Scientist: How does a small protein grip a surface that mixes acidic side chains, exposed aromatic rings and a strand edge with backbone groups to satisfy? That is the problem at this site on the ribonuclease E inhibitor RraB from Pseudoalteromonas.

The target sequence is: MMEEFPNDDDGRTLKELAQYGIKTGSKIDIEFYCYAKDLTTAKSICDEKFVSDNYETDIFENEEADSSLESISVYFKKNVILNYENVINEQLELNRILSEFGTKCDGWGALIDSPNS

The starting minibinder, of 68 residues, is: MIEEFLKKLIEIAKKKLFISTASKERTIETRVRIVMNELKAEAKALGIDEDDIKEARRALREYLRRNQ

A model of the two together, with the target as the first chain:
Amino acid sequence: MMEEFPNDDDGRTLKELAQYGIKTGSKIDIEFYCYAKDLTTAKSICDEKFVSDNYETDIFENEEADSSLESISVYFKKNVILNYENVINEQLELNRILSEFGTKCDGWGALIDSPNS
Amino acid sequence: MIEEFLKKLIEIAKKKLFISTASKERTIETRVRIVMNELKAEAKALGIDEDDIKEARRALREYLRRNQ
Repeated sequence: MMEEFPNDDDGRTLKELAQYGIKTGSKIDIEFYCYAKDLTTAKSICDEKFVSDNYETDIFENEEADSSLESISVYFKKNVILNYENVINEQLELNRILSEFGTKCDGWGALIDSPNS
Repeated sequence: MIEEFLKKLIEIAKKKLFISTASKERTIETRVRIVMNELKAEAKALGIDEDDIKEARRALREYLRRNQ
């Protein structure tokens, strides 16, 4: 294939998506995510103007988490042109905002339909 | 009623993969979230209360842990 991916977590994820037929340059929905220390913080993050203007957000409570620090997640969904530069830049922009709330973007992913097995 | 709802959740979960930079636990969390959101309207229509929704969510998570 013509595509070459950096040797990091972002590059490996792009490579995996390409193996499922989702090529670099495609416009797809991806989600970024972070933990929030509590529900109030999660709601405040979602209410940030930059966040609400650019992302569809969702808050999820993991009731089986052993630590309260990992019991609440915020997801940020955006339709992007899928490439390394864009996924890196979106994470950097999110981290500028999230640092003010004591958290950070922990990565990203895409939901795809499972191959028929 | 909750058993039927859980079966539908599992059927949806089988059709979806989350390809990500994430750990296995985050991947399971995301799959649970997405599947629960897919059937949110049906849960409301069936009158499934918050306690039953929490129980179904827990059961779905356990299923995904065992069948990943």

Colleague: Every structure and outcome we discuss is predicted, and none is measured. At the start, the binder's strand pairs with the target backbone at A110 and I112. Its second helix lies across target Y33, F60 and Y75, while basic residues on its third helix meet target E63 and E64.

Scientist: The first round makes the binder edits I19G, M36V and N37E. What happens?

Colleague: Predicted affinity falls, so the starting design remains the current lead. Binder I19, on the strand, nestles against target E16, L17, Y20 and I112 and pairs with A110. Glycine trades all that for a backbone hydrogen bond to target T13, and the binder shifts. On the second helix, N37E loses a hydrogen bond to target D58, while position 36 has no steady contact either way. Lost strand packing is a plausible cause, though it isn't isolated.

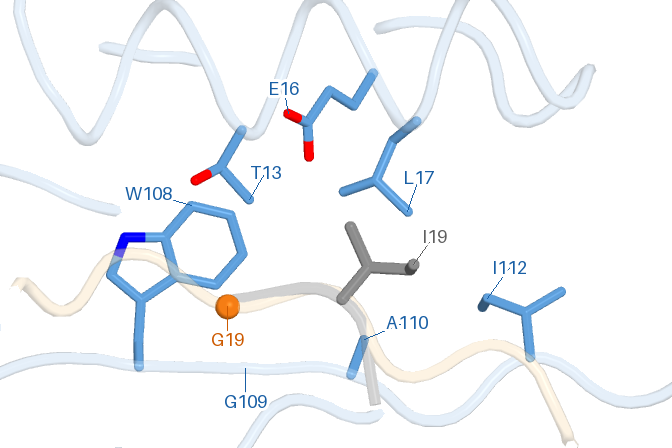
I19G is shown near target T13, E16, L17 and I112, with the old side chain gray, the new one orange and target residues blue. Dashes in these pictures mark polar contacts in a single prediction; the discussion ignores those that don't recur across predictions.

Scientist: What about K15E, E29A and R61L?

Colleague: They are predicted to destabilize the complex. On the second helix, E29A removes hydrogen bonds to target S73 and Y75. On the third, R61L replaces a hydrogen bond to target N62 and a salt bridge to E64 with simple packing on E64. K15E preserves the first helix's backbone bond to target S114.

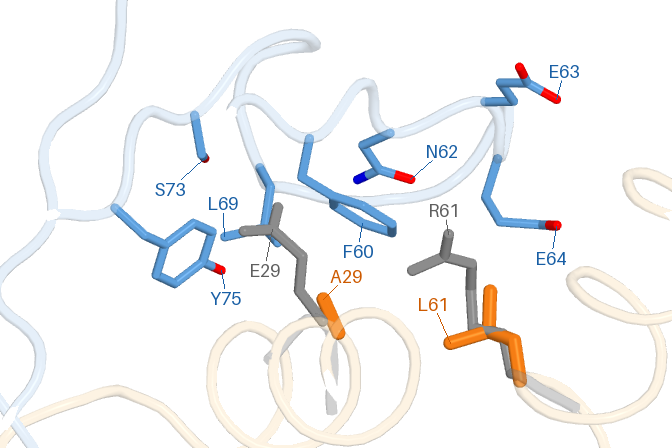
E29A and R61L appear with target F60, N62, E64, S73 and Y75.

Scientist: And R33Y with I34N?

Colleague: Predicted affinity is about level, so neither is kept. Binder R33, on the second helix, forms salt bridges with target E31 and D58. Tyrosine instead hydrogen-bonds to target D58 and K77, still resting on F60 and Y75, while binder N34 picks up target E31. One polar network seems to substitute for another.

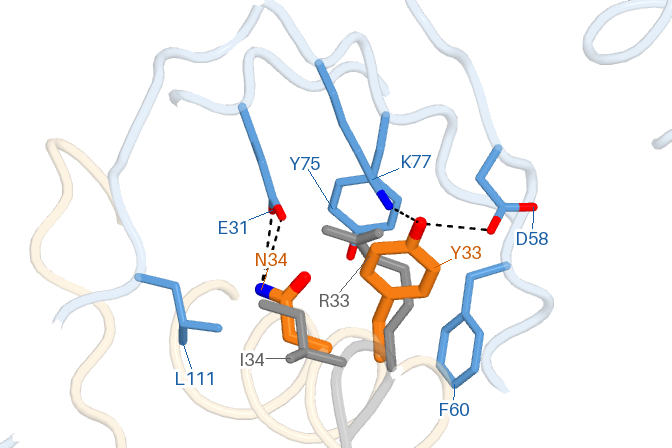
R33Y and I34N are drawn with target E31, D58, K77 and L111.

Scientist: What does F18L do alone?

Colleague: It is predicted to stabilize the complex and enters the current lead. Phenylalanine at this strand position lies against target Y33, G109 and A110, whereas leucine contacts L111, and binder S20 now meets target Y33. The smaller hydrophobic side chain may fit better, but some hydrogen bonds disappear elsewhere, so the contacts don't fully explain the gain.

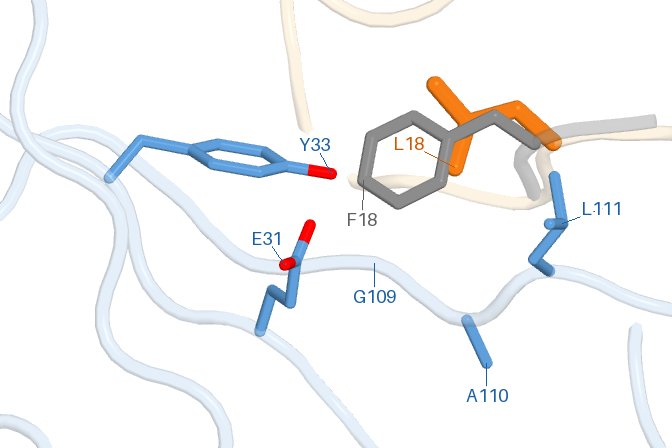
F18L is shown beside target Y33, G109, A110 and L111.

Scientist: And L17E, next door on the strand?

Colleague: Predicted affinity hardly moves, and leucine stays. Glutamate loses packing against target Y20 and S114 but keeps both packing and backbone pairing with I112, which may matter more.

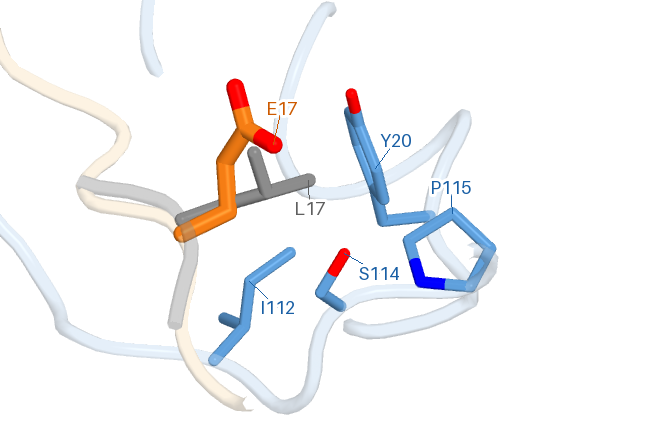
L17E appears with target Y20, I112 and S114.

Scientist: How do K15Q, L17A and R33K fare?

Colleague: Together they lower predicted affinity. K15Q keeps its contacts, while L17A gives up target Y20 and S114. Binder K33 retains the salt bridge to target E31 but loses D58, perhaps because lysine's compact amine cannot span both acids as arginine's broad tip does.

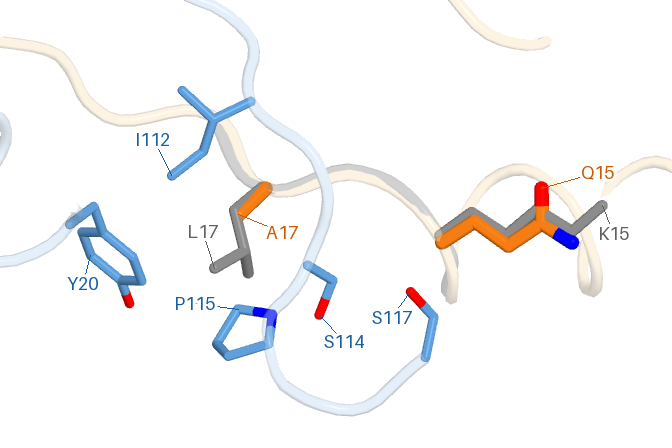
L17A and K15Q are drawn with target Y20, I112, S114 and S117.

Scientist: What comes of R33V with R57M?

Colleague: Predicted affinity falls sharply. Valine still reaches target F60 but loses Y75 and the salt bridges to E31 and D58. On the third helix, methionine settles against target F60, which arginine only grazes. Removing positive charges beside this acidic surface probably costs more than that packing returns.

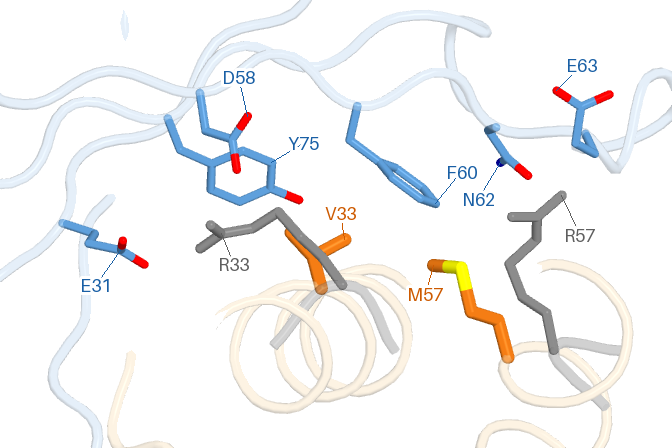
R33V and R57M are shown near target E31, D58, F60, E63 and Y75.

Scientist: Suppose the round is E29D, R33F and R57D.

Colleague: That set is predicted to destabilize the complex. Phenylalanine covers target D58, F60 and Y75 but has no polar group for the acids. Binder D29 trades target F60 and S73 for Y35 and N62, and binder D57 sits against target E63, where like charges may repel.

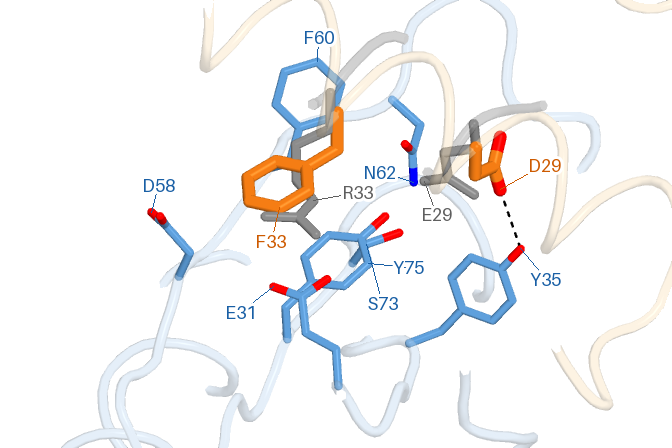
R33F and E29D appear with target Y35, D58, F60, N62 and Y75.

Scientist: And K16D, R33Y and K54R?

Colleague: Predicted affinity falls, despite a new salt bridge from binder R54, on the third helix, to target E63. Tyrosine replaces the salt bridges of binder R33 with a hydrogen bond to target D58. On the strand, K16D turns a salt bridge with target D113 into a meeting of like charges, a likely penalty.

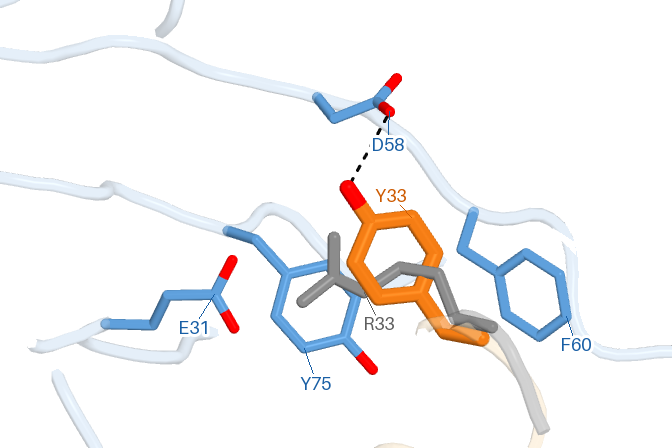
R33Y is drawn with target E31, D58, F60 and Y75.

Scientist: What about E29D, R33N and R61K?

Colleague: They are predicted to destabilize the complex greatly. Asparagine hydrogen-bonds to target Y75 but leaves E31 and D58, and aspartate loses target F60 and S73. Binder position 61 has no steady contact in the current lead or after the edit. The shortened side chains at 29 and 33 probably lack the necessary reach.

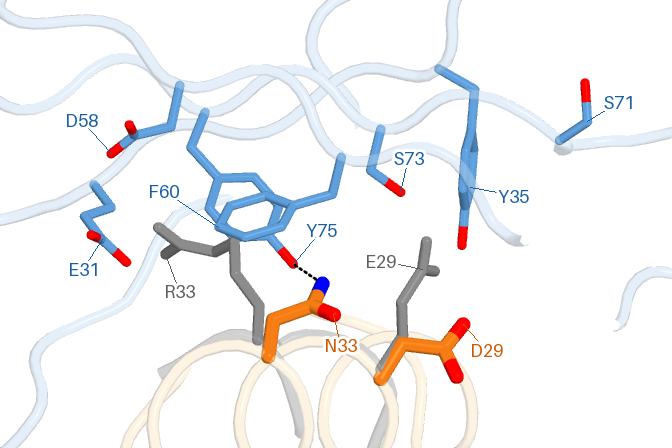
R33N and E29D are shown with target E31, D58, F60, S73 and Y75.

Scientist: How about E29R, K54F and R61F?

Colleague: Predicted affinity is essentially unchanged, and the current lead stands. Binder R29 leaves target F60 and S73 for Y35, N62 and a salt bridge with E70. The phenylalanines lean on target E63 and E64, while binder K16 loses its bridge to target D113. Gains and losses may cancel.

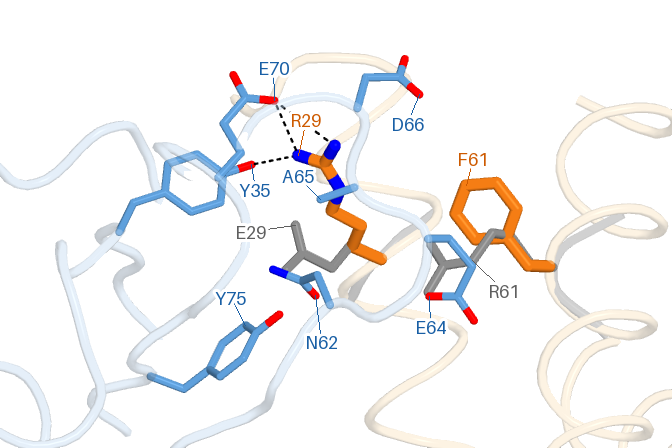
E29R and R61F appear near target Y35, N62, E64 and E70.

Scientist: What follows from M1S, T21S and I34N?

Colleague: Predicted affinity rises, and all three join the current lead. In the loop after the strand, binder S21 keeps threonine's backbone bonds to target W108 and swaps packing on T13 for a backbone hydrogen bond. Binder N34 touches target L111 as isoleucine does, and position 1 has no steady contact. Binder S20 and R26 gain bonds to the target backbone at W108 and C34, respectively. The loop may seat better, but no single edit can take the credit.

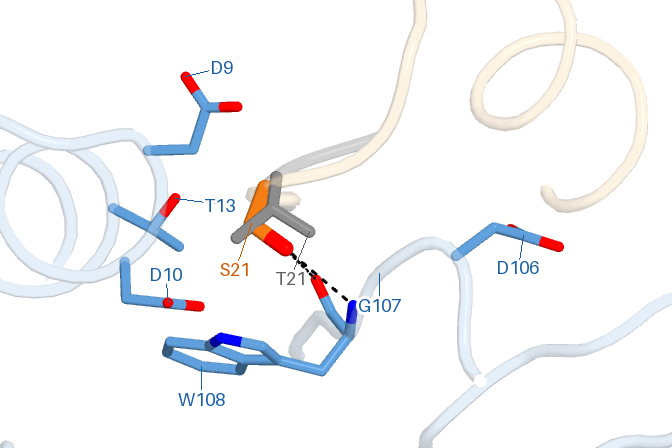
T21S is drawn with target D9, T13 and W108.

Scientist: On that design, what do R33Y and M36V do?

Colleague: The pair is predicted to destabilize the complex. Tyrosine exchanges arginine's salt bridges for hydrogen bonds to target D58 and K77, and binder N37 lets go of D58. Neither residue at binder position 36 makes a steady contact, so the contacts offer no clear explanation.

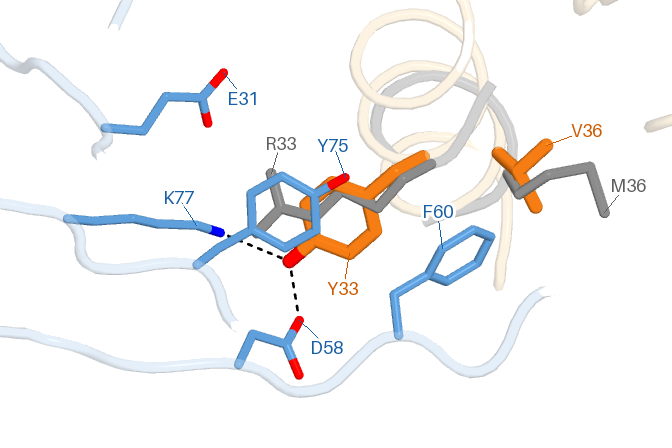
R33Y and M36V are shown with target D58, F60, Y75 and K77.

Scientist: And L17E in this background?

Colleague: Predicted affinity stays about the same, so it isn't adopted. Glutamate matches leucine's packing on target Y20 and I112 and keeps the backbone pairing, which suggests a tolerant position.

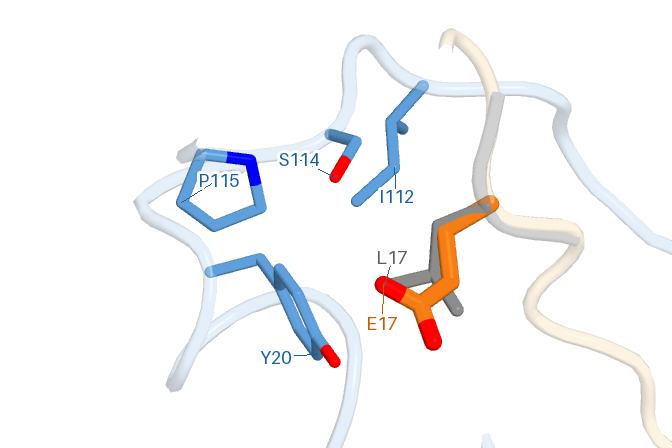
L17E appears beside target Y20, I112 and S114.

Scientist: What about R33Y by itself?

Colleague: It leaves predicted affinity about level, and arginine stays. Hydrogen bonds to target D58 and K77, with the ring against F60 and Y75, apparently make up for the lost salt bridges. That implicates M36V in the earlier pair's decline, perhaps because valine suits a helix poorly.

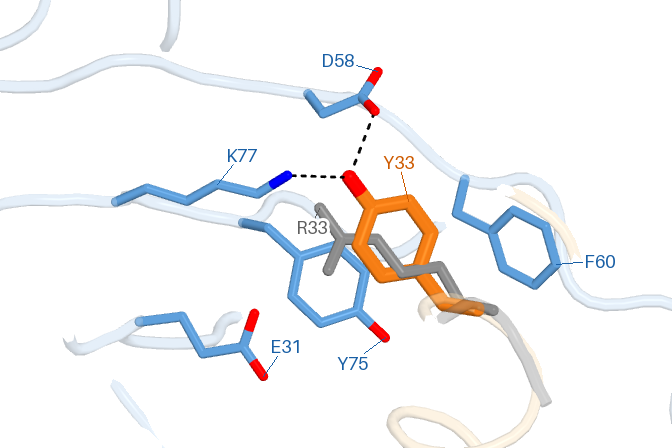
R33Y is drawn among target E31, D58, F60, Y75 and K77.

Scientist: How does a round with L17F, L18I and R33I turn out?

Colleague: Predicted affinity falls a long way, and none of them is kept. Binder F17 retains target Y20 and I112 and adds S114, while binder I18 rests on target L111 as leucine does. Binder I33 still touches target F60 and Y75 but forfeits the salt bridges to E31 and D58. Unlike tyrosine, it offers no hydrogen bonds in return, which may explain the drop, although the strand edits could contribute.

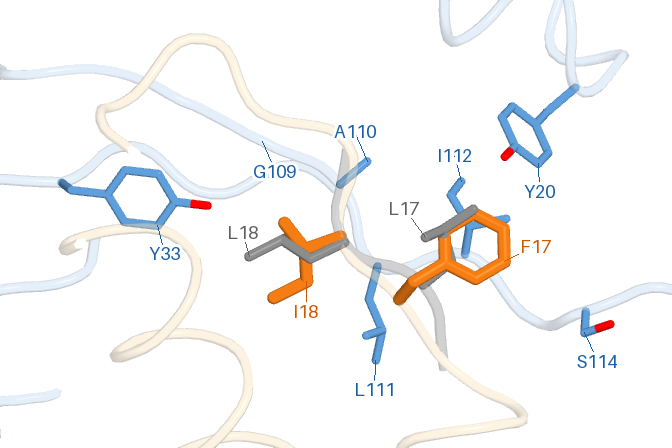
L17F and L18I are shown with target Y20, L111, I112 and S114.

Scientist: And R33Y with R57K?

Colleague: This pair is predicted to stabilize the complex, and both enter the current lead. Tyrosine makes the same contacts as it does alone. Binder K57 keeps arginine's salt bridge to target E63, adds packing on F60 and E63, and hydrogen-bonds to the backbone of E61. Since R33Y alone changes little, the gain points to R57K, at least alongside tyrosine.

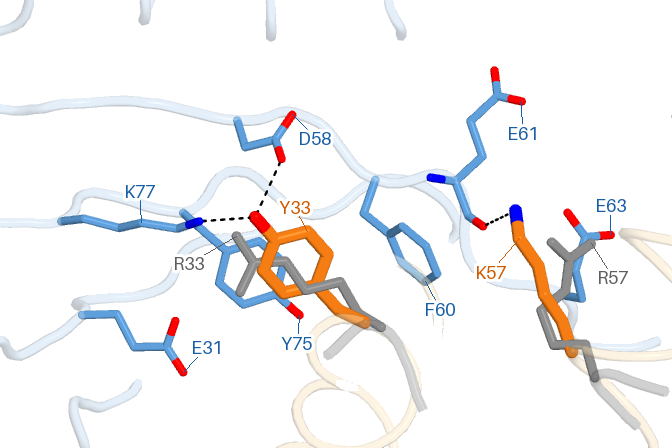
R33Y and R57K appear with target D58, F60, E61, E63, Y75 and K77.

Scientist: What happens with L18N and K57R?

Colleague: Predicted affinity falls steeply, and the binder adopts a different pose. Binder L18 lies on target G109, A110 and L111, whereas asparagine finds no steady partner. Binder R57 ends up by target E31 and L111, away from E63. Since arginine occupies position 57 in earlier leads, the polar edit at 18 is the likelier cause.

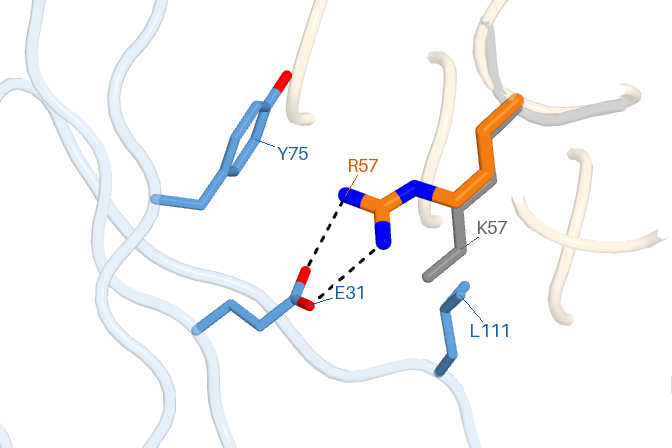
K57R is shown with target E31, Y75 and L111, with the old binder laid onto the new pose.

Scientist: And T30Y, V32W and K57I?

Colleague: They are predicted to destabilize the complex severely. On the second helix, T30Y trades a hydrogen bond with target Y75 for one with D106, and V32W loses target F60. K57I forfeits all of lysine's contacts. The bulky rings may also fit poorly, but the effects can't be separated.

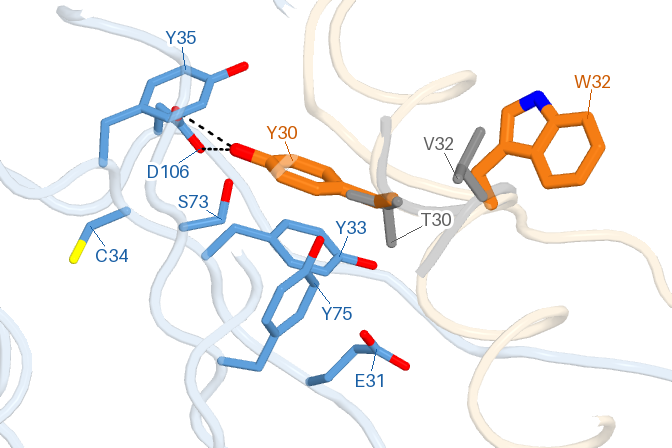
T30Y and V32W appear with target Y33, Y35, Y75 and D106.

Scientist: Which design is best overall?

Colleague: The one carrying M1S, F18L, T21S, R33Y, I34N and R57K, whose predicted affinity is far above the starting design's.

Its sequence is: SIEEFLKKLIEIAKKKLLISSASKERTIETRVYNVMNELKAEAKALGIDEDDIKEAKRALREYLRRNQ

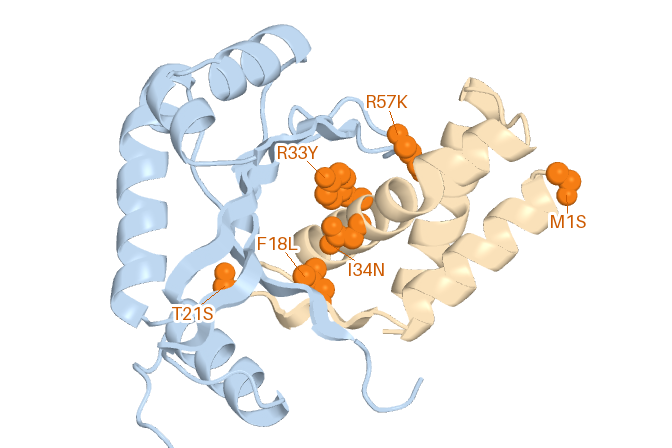
The final complex has the target in pale blue, the binder in pale orange and side chains that differ from the start as orange spheres.

Scientist: So what does this target want from a binder?

Colleague: The predictions favor a strand paired with target A110 and I112, with leucine at binder position 18, hydrophobic packing from I19 and a small polar residue at 21 by target W108. Binder position 17 is more forgiving. On the second helix, they favor keeping R26 by target D106, T30 by target Y75, and arginine or tyrosine at 33, both of which cover target F60 and Y75 while bonding to D58. With that tyrosine, lysine is favored at binder position 57. Judging from combined edits, they disfavor glycine at 19, asparagine at 18, acids at 16 or 57, short or purely hydrophobic side chains at 33, bulky rings at 30 and 32, and valine at 36.